The binder covered a largely helical surface of release factor glutamine methyltransferase from Bacillota. One patch of this surface presented exposed aromatic side chains, and the other was a hydrophobic stretch bordered by acidic residues. The binder was a helical minibinder of 90 residues. No assay was performed, and all structures and effects on binding were computed predictions.

Target sequence: MLIREVLSEAKKQLATVNGDEHIARILLMDILQIESYQLWADLDTEMSDSDYQTFTAMLNRFVVNHEPVQYIVGFEYFCGRNLIVNEDVLIPRPETEELVYKVLETIDDYFEDYQALDVVDVGTGSGAIAVSVAAEEPRVHMWASDISEAAVAVAKRNAAEFAPGVEFLLGDMTTPFIEAGLKFDILLSNPPYIPDEETVDSLVKENEPHVALFGGNDGLRFYKQILSTASSLLKERSVLAFEIGFDQAERLVAVASEHFPDAIIRVLKDINGKDRMLFVYNNIELIGDADADA

Starting binder sequence: MKLRKFKERLEKVSKYLTTLGMVLEFLEELAKEFGDFEEFKKLFKEAKELFLEKNPEHKEENKKQFEKFWERMKLRFRFKKRQQRFRKRR

A model of the two together, with the target as the first chain:
């Protein structure tokens, strides 16, 4: 059976669940161990019966069992790396790449003359933020926490490949670092922020861990927990950086101002023009507009 | 040299890339192999112009999608530029 015929058949099956035909191409590239160019160039090549049976089984996990393709192939591309993911962790989102870049930019702008930085990622999940920042900035001594032992195991596998110096503590957000008496230059977090009763896509709700999605009645539970304890974890000159929901900025600025009344607080927008990030600067003189890259 | 190789790849498979989604997906995968932002920018502009010319009925909506895609690619090339800077430090 030609690859073109396999893709045509898969498109029909994916349509029954409103699935993107791109999913079939992801599966084939993984099975055949080829890149996108090779897949398109080889459309008129016959697929072995063994590979076709493997493809059909993997496609049925998506179509029948509603499993996200990233869990089926076991990875998601994030900040230039294929990170290991499974059902124990949130699948890293494209918007979170923007947080990583802004953190690296912050290090360049305000910490350039430091020989070493202590940085923490609370609620690390797959380790996407922690591993990416540590891999991109050698001066960073990265710490990360998650309440889920299974999530920490995934994050450790990613760190072993890309950032072996990341140190992991099991525990609730800031608690293990407070207990260890650690102090940081930068605190990072993409905590769960979906209100508990909000409607989410069924594939996400059925497959991704709820502990990584839901942030209490108003979606602010974990932000409040982190902000109320963060002063005990931060050096005098320090930064906090959060991913936030697009409709949370005003309330989160108020919460951050309560706990850091002398800090400079900035809300940054994502590529789509939506509020996405909250930066809190302690004892740092800003050198310009935080969004100005041009 | 790298740009010429990627233009040849695009020309060879362009007959199969019939939707905007297929074009953007293909360009995204190619971007992973590019080291030079200015060379990728030239390829992107040529692919965008060709697709918009062949698909005039939805030109303005397709142009907006290309613009969103381009903003994401610019971000990803900033990571590559940073990585190149660290490899040359010292």
């Amino acid at each position: 059976m030609l690859i073109r015929e396999v893709l045509s058949e898969a498109k029909k099956q994916l349509a029954t669940v409103n699935g993107d035909e791109h999913i079939a191409r992801i599966l084939l590239m993984d099975i055949l161990q080829i890149e996108s160019y090779q897949l398109w160039a080889d459309l008129d090549t016959e697929m072995s019966d063994s590979d076709y049976q493997t493809f059909t089984a993997m496609l049925n996990r998506f179509v029948v069992n509603h499993e996200p393709v990233q869990y089926i192939v076991g990875f998601e591309y994030f900040c230039g790396r294929n990170l290991i993911v499974n059902e124990d962790v949130l699948i890293p989102r494209p918007e979170t790449e923007e947080l990583v870049y802004k953190v690296l930019e912050t290090i360049d702008d305000y910490f350039e003359d430091y020989q070493a930085l202590d940085v923490v990622d609370v609620g690390t999940g797959s380790g996407a933020i922690a591993v990416s920042v540590a891999a991109e900035e050698p001066r960073v001594h990265m710490w990360a926490s998650d309440i889920s032992e299974a999530a920490v195991a995934v994050a450790k596998r990613n760190a072993a490949e890309f950032a072996p110096g990341v140190e992991f503590l099991l525990g609730d957000m800031t608690t293990p670092f407070i207990e260890a008496g650690l102090k940081f230059d930068i605190l990072l977090s993409n905590p769960p922020y979906i209100p508990d009763e909000e409607t989410v896509d069924s594939l996400v709700k059925e497959n991704e861990p709820h502990v990584a999605l839901f942030g209490g009645n108003d979606g602010l539970r974990f932000y409040k927990q982190i902000l109320s304890t963060a002063s005990s974890l931060l050096k005098e000159r320090s930064v906090l950086a959060f991913e936030i929901g697009f409709d949370q900025a005003e309330r989160l600025v108020a919460v951050a101002s309560e706990h850091f009344p002398d800090a400079i607080i900035r809300v940054l927008k994502d590529i789509n023009g939506k509020d996405r990030m909250l930066f809190v600067y302690n004892n740092i003189e800003l050198i310009g507009d935080a969004d100005a890259d041009a | 040299m790298k740009l010429r190789k990627f233009k040849e790849r695009l020309e060879k498979v362009s007959k199969y890339l019939t939707t905007l989604g297929m074009v953007l997906e293909f360009l995204e995968e190619l971007a992973k192999e590019f080291g030079d932002f200015e060379e990728f920018k030239k390829l992107f502009k040529e692919a965008k112009e060709l697709f918009l010319e062949k698909n005039p009925e939805h030109k303005e909506e397709n142009k907006k999608q290309f613009e969103k895609f381009w903003e994401r690619m610019k971000l990803r090339f900033r990571f590559k530029k940073r990585q190149q800077r660290f490899r040359k430090r010292r």

In the starting model, binder helices 1 and 2 lay over target Y37 and W40. Binder helix 4 ran along target Y101 and L104 and formed salt bridges with target E97, D108 and E137. Each variant was compared with the parent sequence, meaning the best design up to that point.

## Variant 1: E49->K

For E49->K, the model computed essentially unaltered binding. Neither side chain at this position in binder helix 3 made a lasting contact with the target, which probably explains why charge reversal mattered so little. The parent sequence was kept.

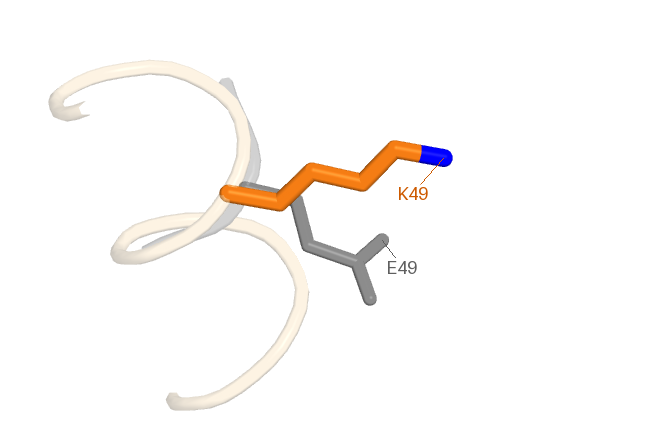
Binder E49->K, with the old side chain in gray and the new one in orange; target residues, blue in the close-ups, are too distant to appear here. Throughout, dashed lines are the polar contacts of just the one model drawn; a bond that most other predictions lack is treated as absent in the text.

## Variant 2: E29->S, R72->M, R78->Y, R82->Q

Benchmarked against the parent sequence, this variant ranked lower for predicted binding and was discarded. In helix 2, binder S29 stayed against target S36 and added a hydrogen bond to the backbone of target Y37. In helix 4, Y78 preserved the contact with target Y101, but M72 left target P94 and only grazed I271. Binder Q82 lost arginine's contact with target L104 and its salt bridges to D108 and E137, while binder R85 also lost its bridge to D108. A loosened helix 4 was a plausible cause, although no replacement was isolated.

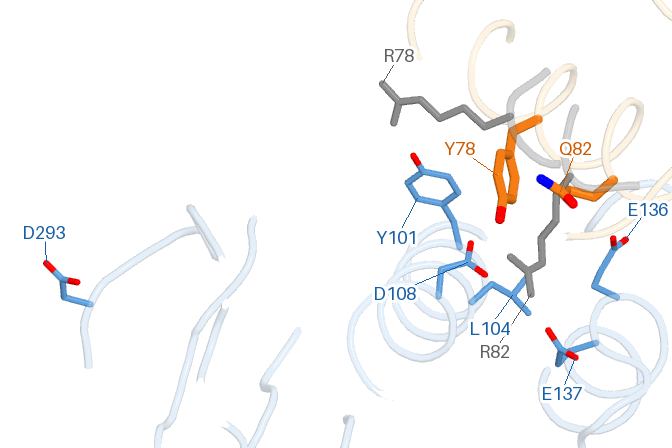
Binder R82->Q and R78->Y with target Y101, L104, D108, E136 and E137.

## Variant 3: Y16->D

Y16->D was expected to leave binding much as it was. In binder helix 1, aspartate retained tyrosine's contacts with target W40 and L43 and added a salt bridge to target R4. The new charge pair may have offset the loss of the large ring. The replacement was not adopted.

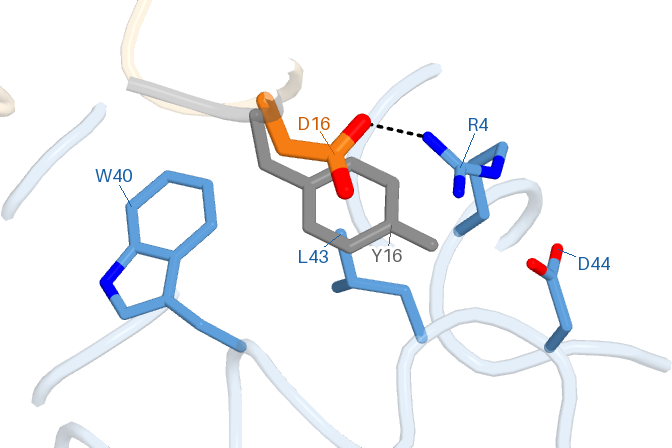
Binder Y16->D with target R4, W40, L43 and D44.

## Variant 4: F86->E

The predicted effect of F86->E on binding was neutral. Near the end of binder helix 4, phenylalanine had rested on target E137 and P138. Glutamate gave up those contacts and put a negative charge near E137. The contacts did not explain why this was tolerated, and the parent sequence stood.

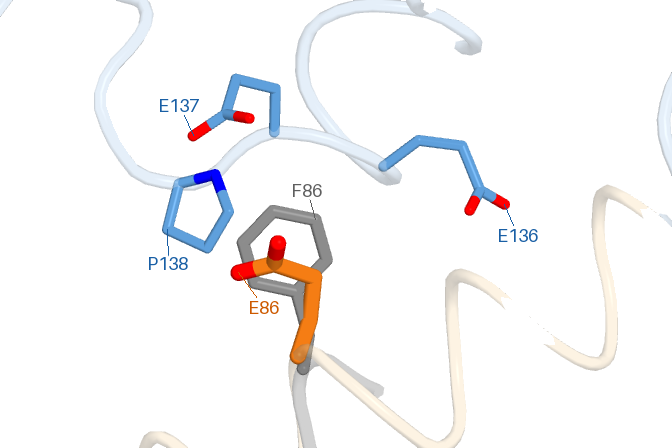
Binder F86->E with target E136, E137 and P138.

## Variant 5: R82->Y

Binding computed for R82->Y was about the same as before. Tyrosine gave up the salt bridges to target D108 and E137, but lay against target Y101, L104 and D108 and hydrogen-bonded to D108. Broader packing apparently substituted for charge pairing at this binder position. The replacement was not carried forward.

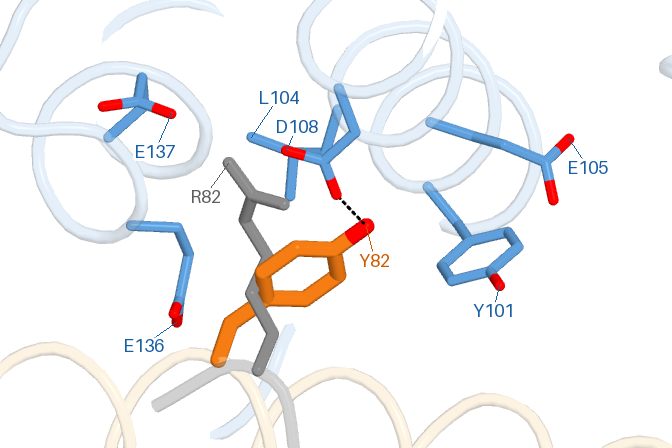
Binder R82->Y with target Y101, L104, D108 and E137.

## Variant 6: V13->L

Relative to the parent sequence, the V13->L variant ranked lower for predicted binding. In binder helix 1, valine had touched both target Y37 and W40, whereas leucine touched only W40. Binder F26 also lost W40, and binder L75 and F79 lost target E97 and V100, respectively. The longer side chain may have fitted poorly beside the two rings and shifted the binder. Valine was retained.

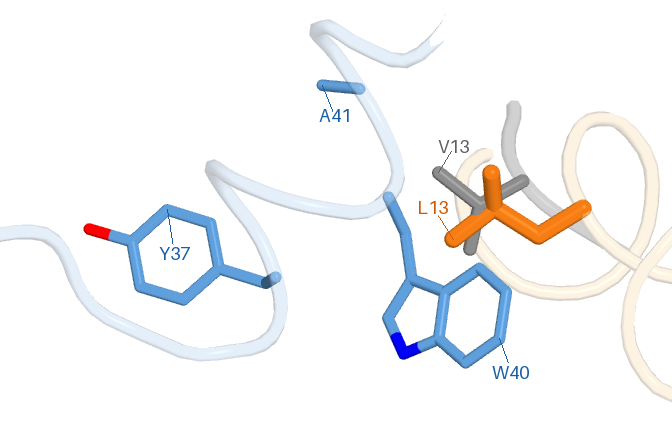
Binder V13->L with target Y37, W40 and A41.

## Variant 7: Y16->Q

Y16->Q was predicted to make little difference to binding. Glutamine maintained the contacts with target W40 and L43, although binder V13 lost target Y37 and binder E29 came near the like-charged target E35. As with aspartate, the result suggested that binder position 16 did not need an aromatic ring. The parent sequence was unchanged.

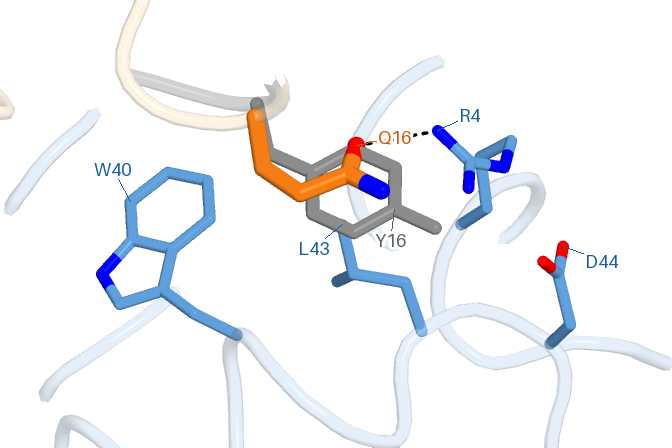
Binder Y16->Q with target R4, W40 and L43.

## Variant 8: Q83->R

Q83->R had a favorable predicted effect on binding. In binder helix 4, glutamine had touched and hydrogen-bonded to target E136, and arginine formed a salt bridge with the same residue. Pairing opposite charges apparently outweighed the new proximity to the positive target R81. This variant became the parent sequence.

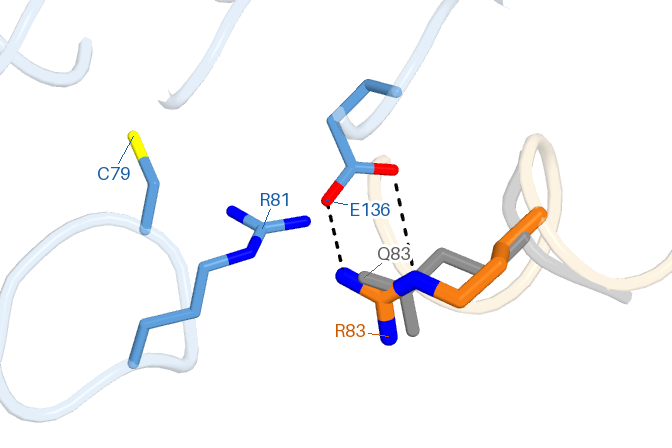
Binder Q83->R with target C79, R81 and E136.

## Variant 9: Y16->Q, E29->D, R78->K, R83->F

Weaker binding was computed for this combination, and it was dropped. Binder Q16 kept target W40 and L43, while D29 stayed on target S36 but approached the acidic E35. Binder K78 traded contact with target Y101 for a salt bridge to E105. Binder F83 could not pair with target E136 and scarcely reached it. Given variant 8, losing that bridge was a likely contributor, but the other replacements could not be excluded, and binder F26 and L75 also lost contacts.

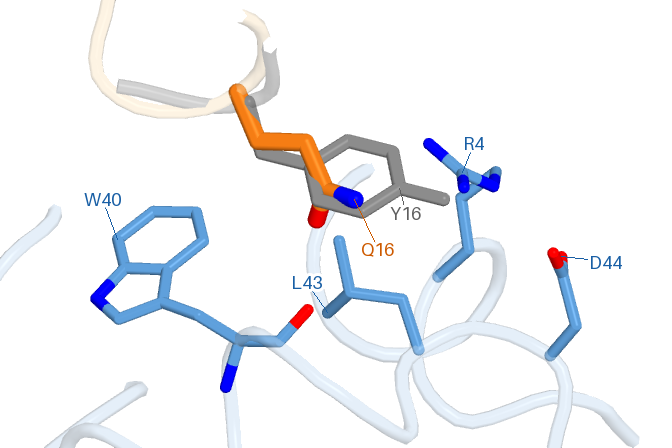
Binder Y16->Q with target R4, W40 and L43.

## Variant 10: R9->E, K68->R, R72->K, F79->Y

Compared with the parent sequence, this variant ranked lower in modelled binding. In helix 1, binder E9 only brushed target Y37, against which arginine had rested. In helix 4, R68 remained as marginal as lysine near target I271 and N272. Binder K72 lost arginine's salt bridge to target E98 and its hydrogen bond to the P94 backbone. Binder Y79 kept phenylalanine's contacts with target C79, V100, Y101 and L104, lost E136, and hydrogen-bonded to the backbones of E97 and Y101. The losses may have outweighed these new bonds, but the individual effects could not be separated. None of the replacements was kept.

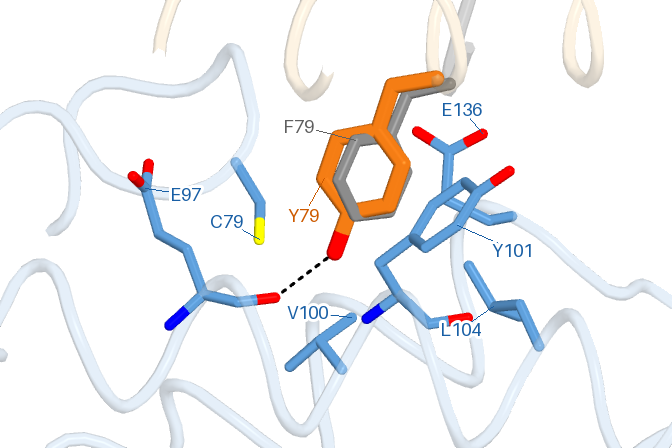
Binder F79->Y with target C79, E97, V100, Y101 and L104.

## Variant 11: Y16->D

Y16->D, now in the parent sequence carrying R83, was expected to leave binding about level. Aspartate again bridged to target R4 and touched target W40 and L43, while binder L75 lost target E97. The extra salt bridge thus brought no evident gain in either background, and the variant was set aside.

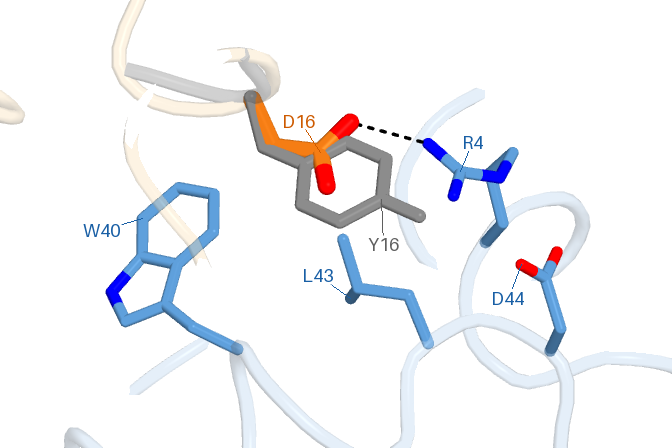
Binder Y16->D with target R4, W40, L43 and D44.

## Variant 12: R4->E, E11->K, Y16->D, E29->S

The modelled effect of these replacements on binding was favorable. Binder positions 4 and 11, in helix 1, had no persistent target contact before or after, and D16 formed its bridge to target R4. Binder S29 hydrogen-bonded to the backbone of target Y37, and nearby binder E25 gained hydrogen bonds to target S36 and W40. Binder E33 no longer sat close to target E35, while binder R72 lost target P94.

The small serine may have let helix 2 settle closer. However, E29->S was never tried alone and had also appeared in variant 2, so the gain could be assigned only to the set. All four replacements entered the parent sequence.

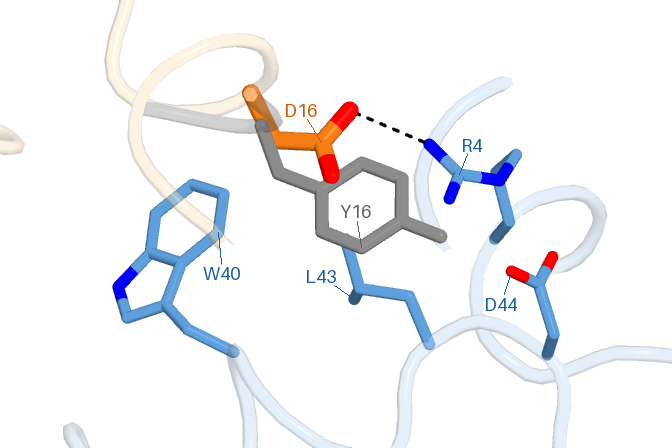
Binder Y16->D with target R4, W40, L43 and D44.

## Variant 13: E33->K

Computed binding for E33->K was practically unaltered. In binder helix 2, lysine preserved the contact with target Y37 and added a salt bridge to target E35. An exposed charge pair competes with water, which may explain the lack of benefit. Glutamate was retained.

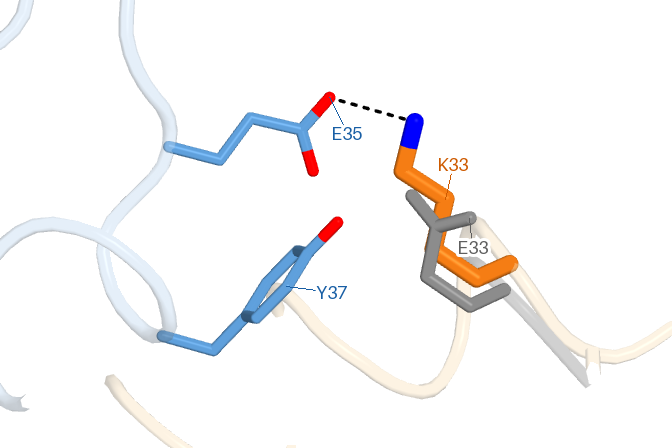
Binder E33->K with target E35 and Y37.

## Variant 14: E33->L

Set against the parent sequence, the E33->L variant ranked about equally for predicted binding. Leucine also lay against target Y37. Acidic, basic and nonpolar side chains all made this contact, suggesting that charge mattered little at binder position 33. The parent sequence was kept.

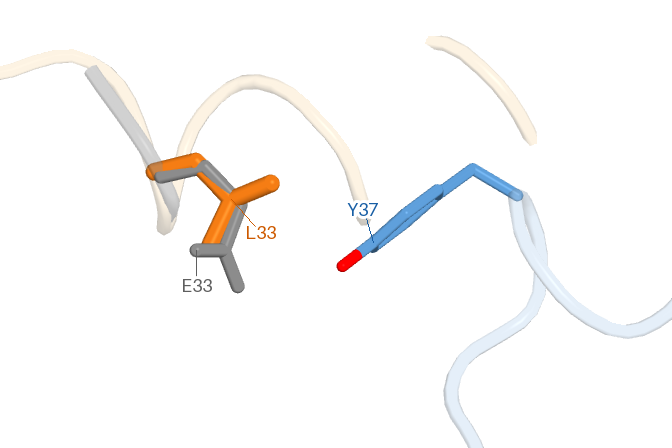
Binder E33->L with target Y37.

## Variant 15: R9->L

R9->L was expected to improve binding. In binder helix 1, arginine had touched only target Y37, while leucine reached both Y37 and A41. A nonpolar side chain probably suited the ring and the methyl group better than a charged one, consistent with the slight contact made by glutamate in variant 10. The replacement was carried forward.

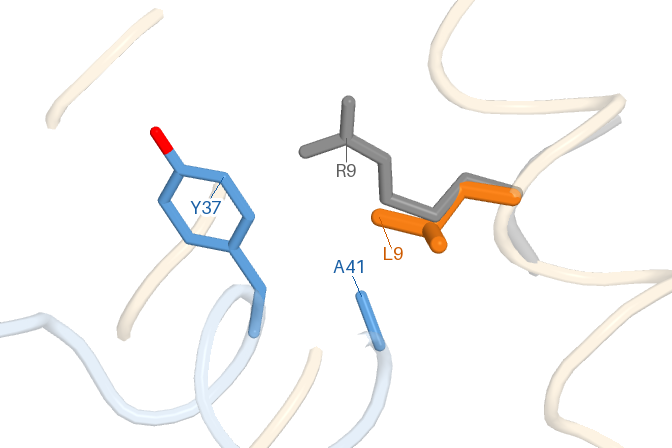
Binder R9->L with target Y37 and A41.

## Variant 16: N55->H

N55->H was neutral for predicted binding. Neither side chain at this binder loop position engaged the target steadily. A salt bridge from binder R72 to target E98 appeared elsewhere without evident benefit, and the replacement was not adopted.

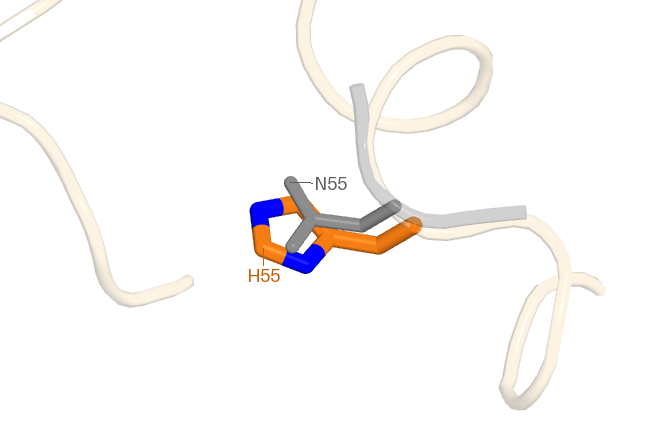
Binder N55->H, with no target residue near enough to be drawn.

## Resulting design

The best design was variant 15, which carried R4->E, R9->L, E11->K, Y16->D, E29->S and Q83->R. It ranked far above the starting design for predicted binding, and its interface was modelled with confidence.

Final binder sequence: MKLEKFKELLKKVSKDLTTLGMVLEFLESLAKEFGDFEEFKKLFKEAKELFLEKNPEHKEENKKQFEKFWERMKLRFRFKKRRQRFRKRR

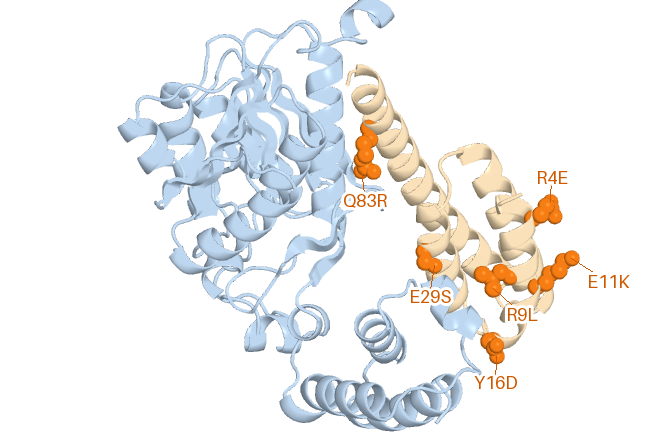
The whole final complex, with the target in pale blue, the binder in pale orange and side chains that differ from the start as orange spheres.

## What the predictions favored

At target Y37, W40 and A41, the predictions favored a closely fitted nonpolar surface, with leucine at binder position 9 and valine rather than leucine at 13. Binder F6, L17, M22, F26 and L30 completed this cover but were not varied. Beside it, binder E25 and S29 supplied hydrogen bonds, although serine was favored only as part of a set.

On the other patch, binder L75 and F79 covered the hydrophobic stretch around target Y101, while arginines paired with the acidic border. The clearest preference was for arginine at binder position 83, opposite target E136. Position 82 accepted either arginine or tyrosine, both of which reached target L104 and D108.

Binder positions 16, 33 and 86 tolerated quite different side chains, and adding a salt bridge at 16 or 33 alone brought no predicted gain. The predictions argued against lengthening binder V13 to leucine and, less directly, against combinations that removed the arginines at 72, 82 or 83 and left those positions with little hold on the target.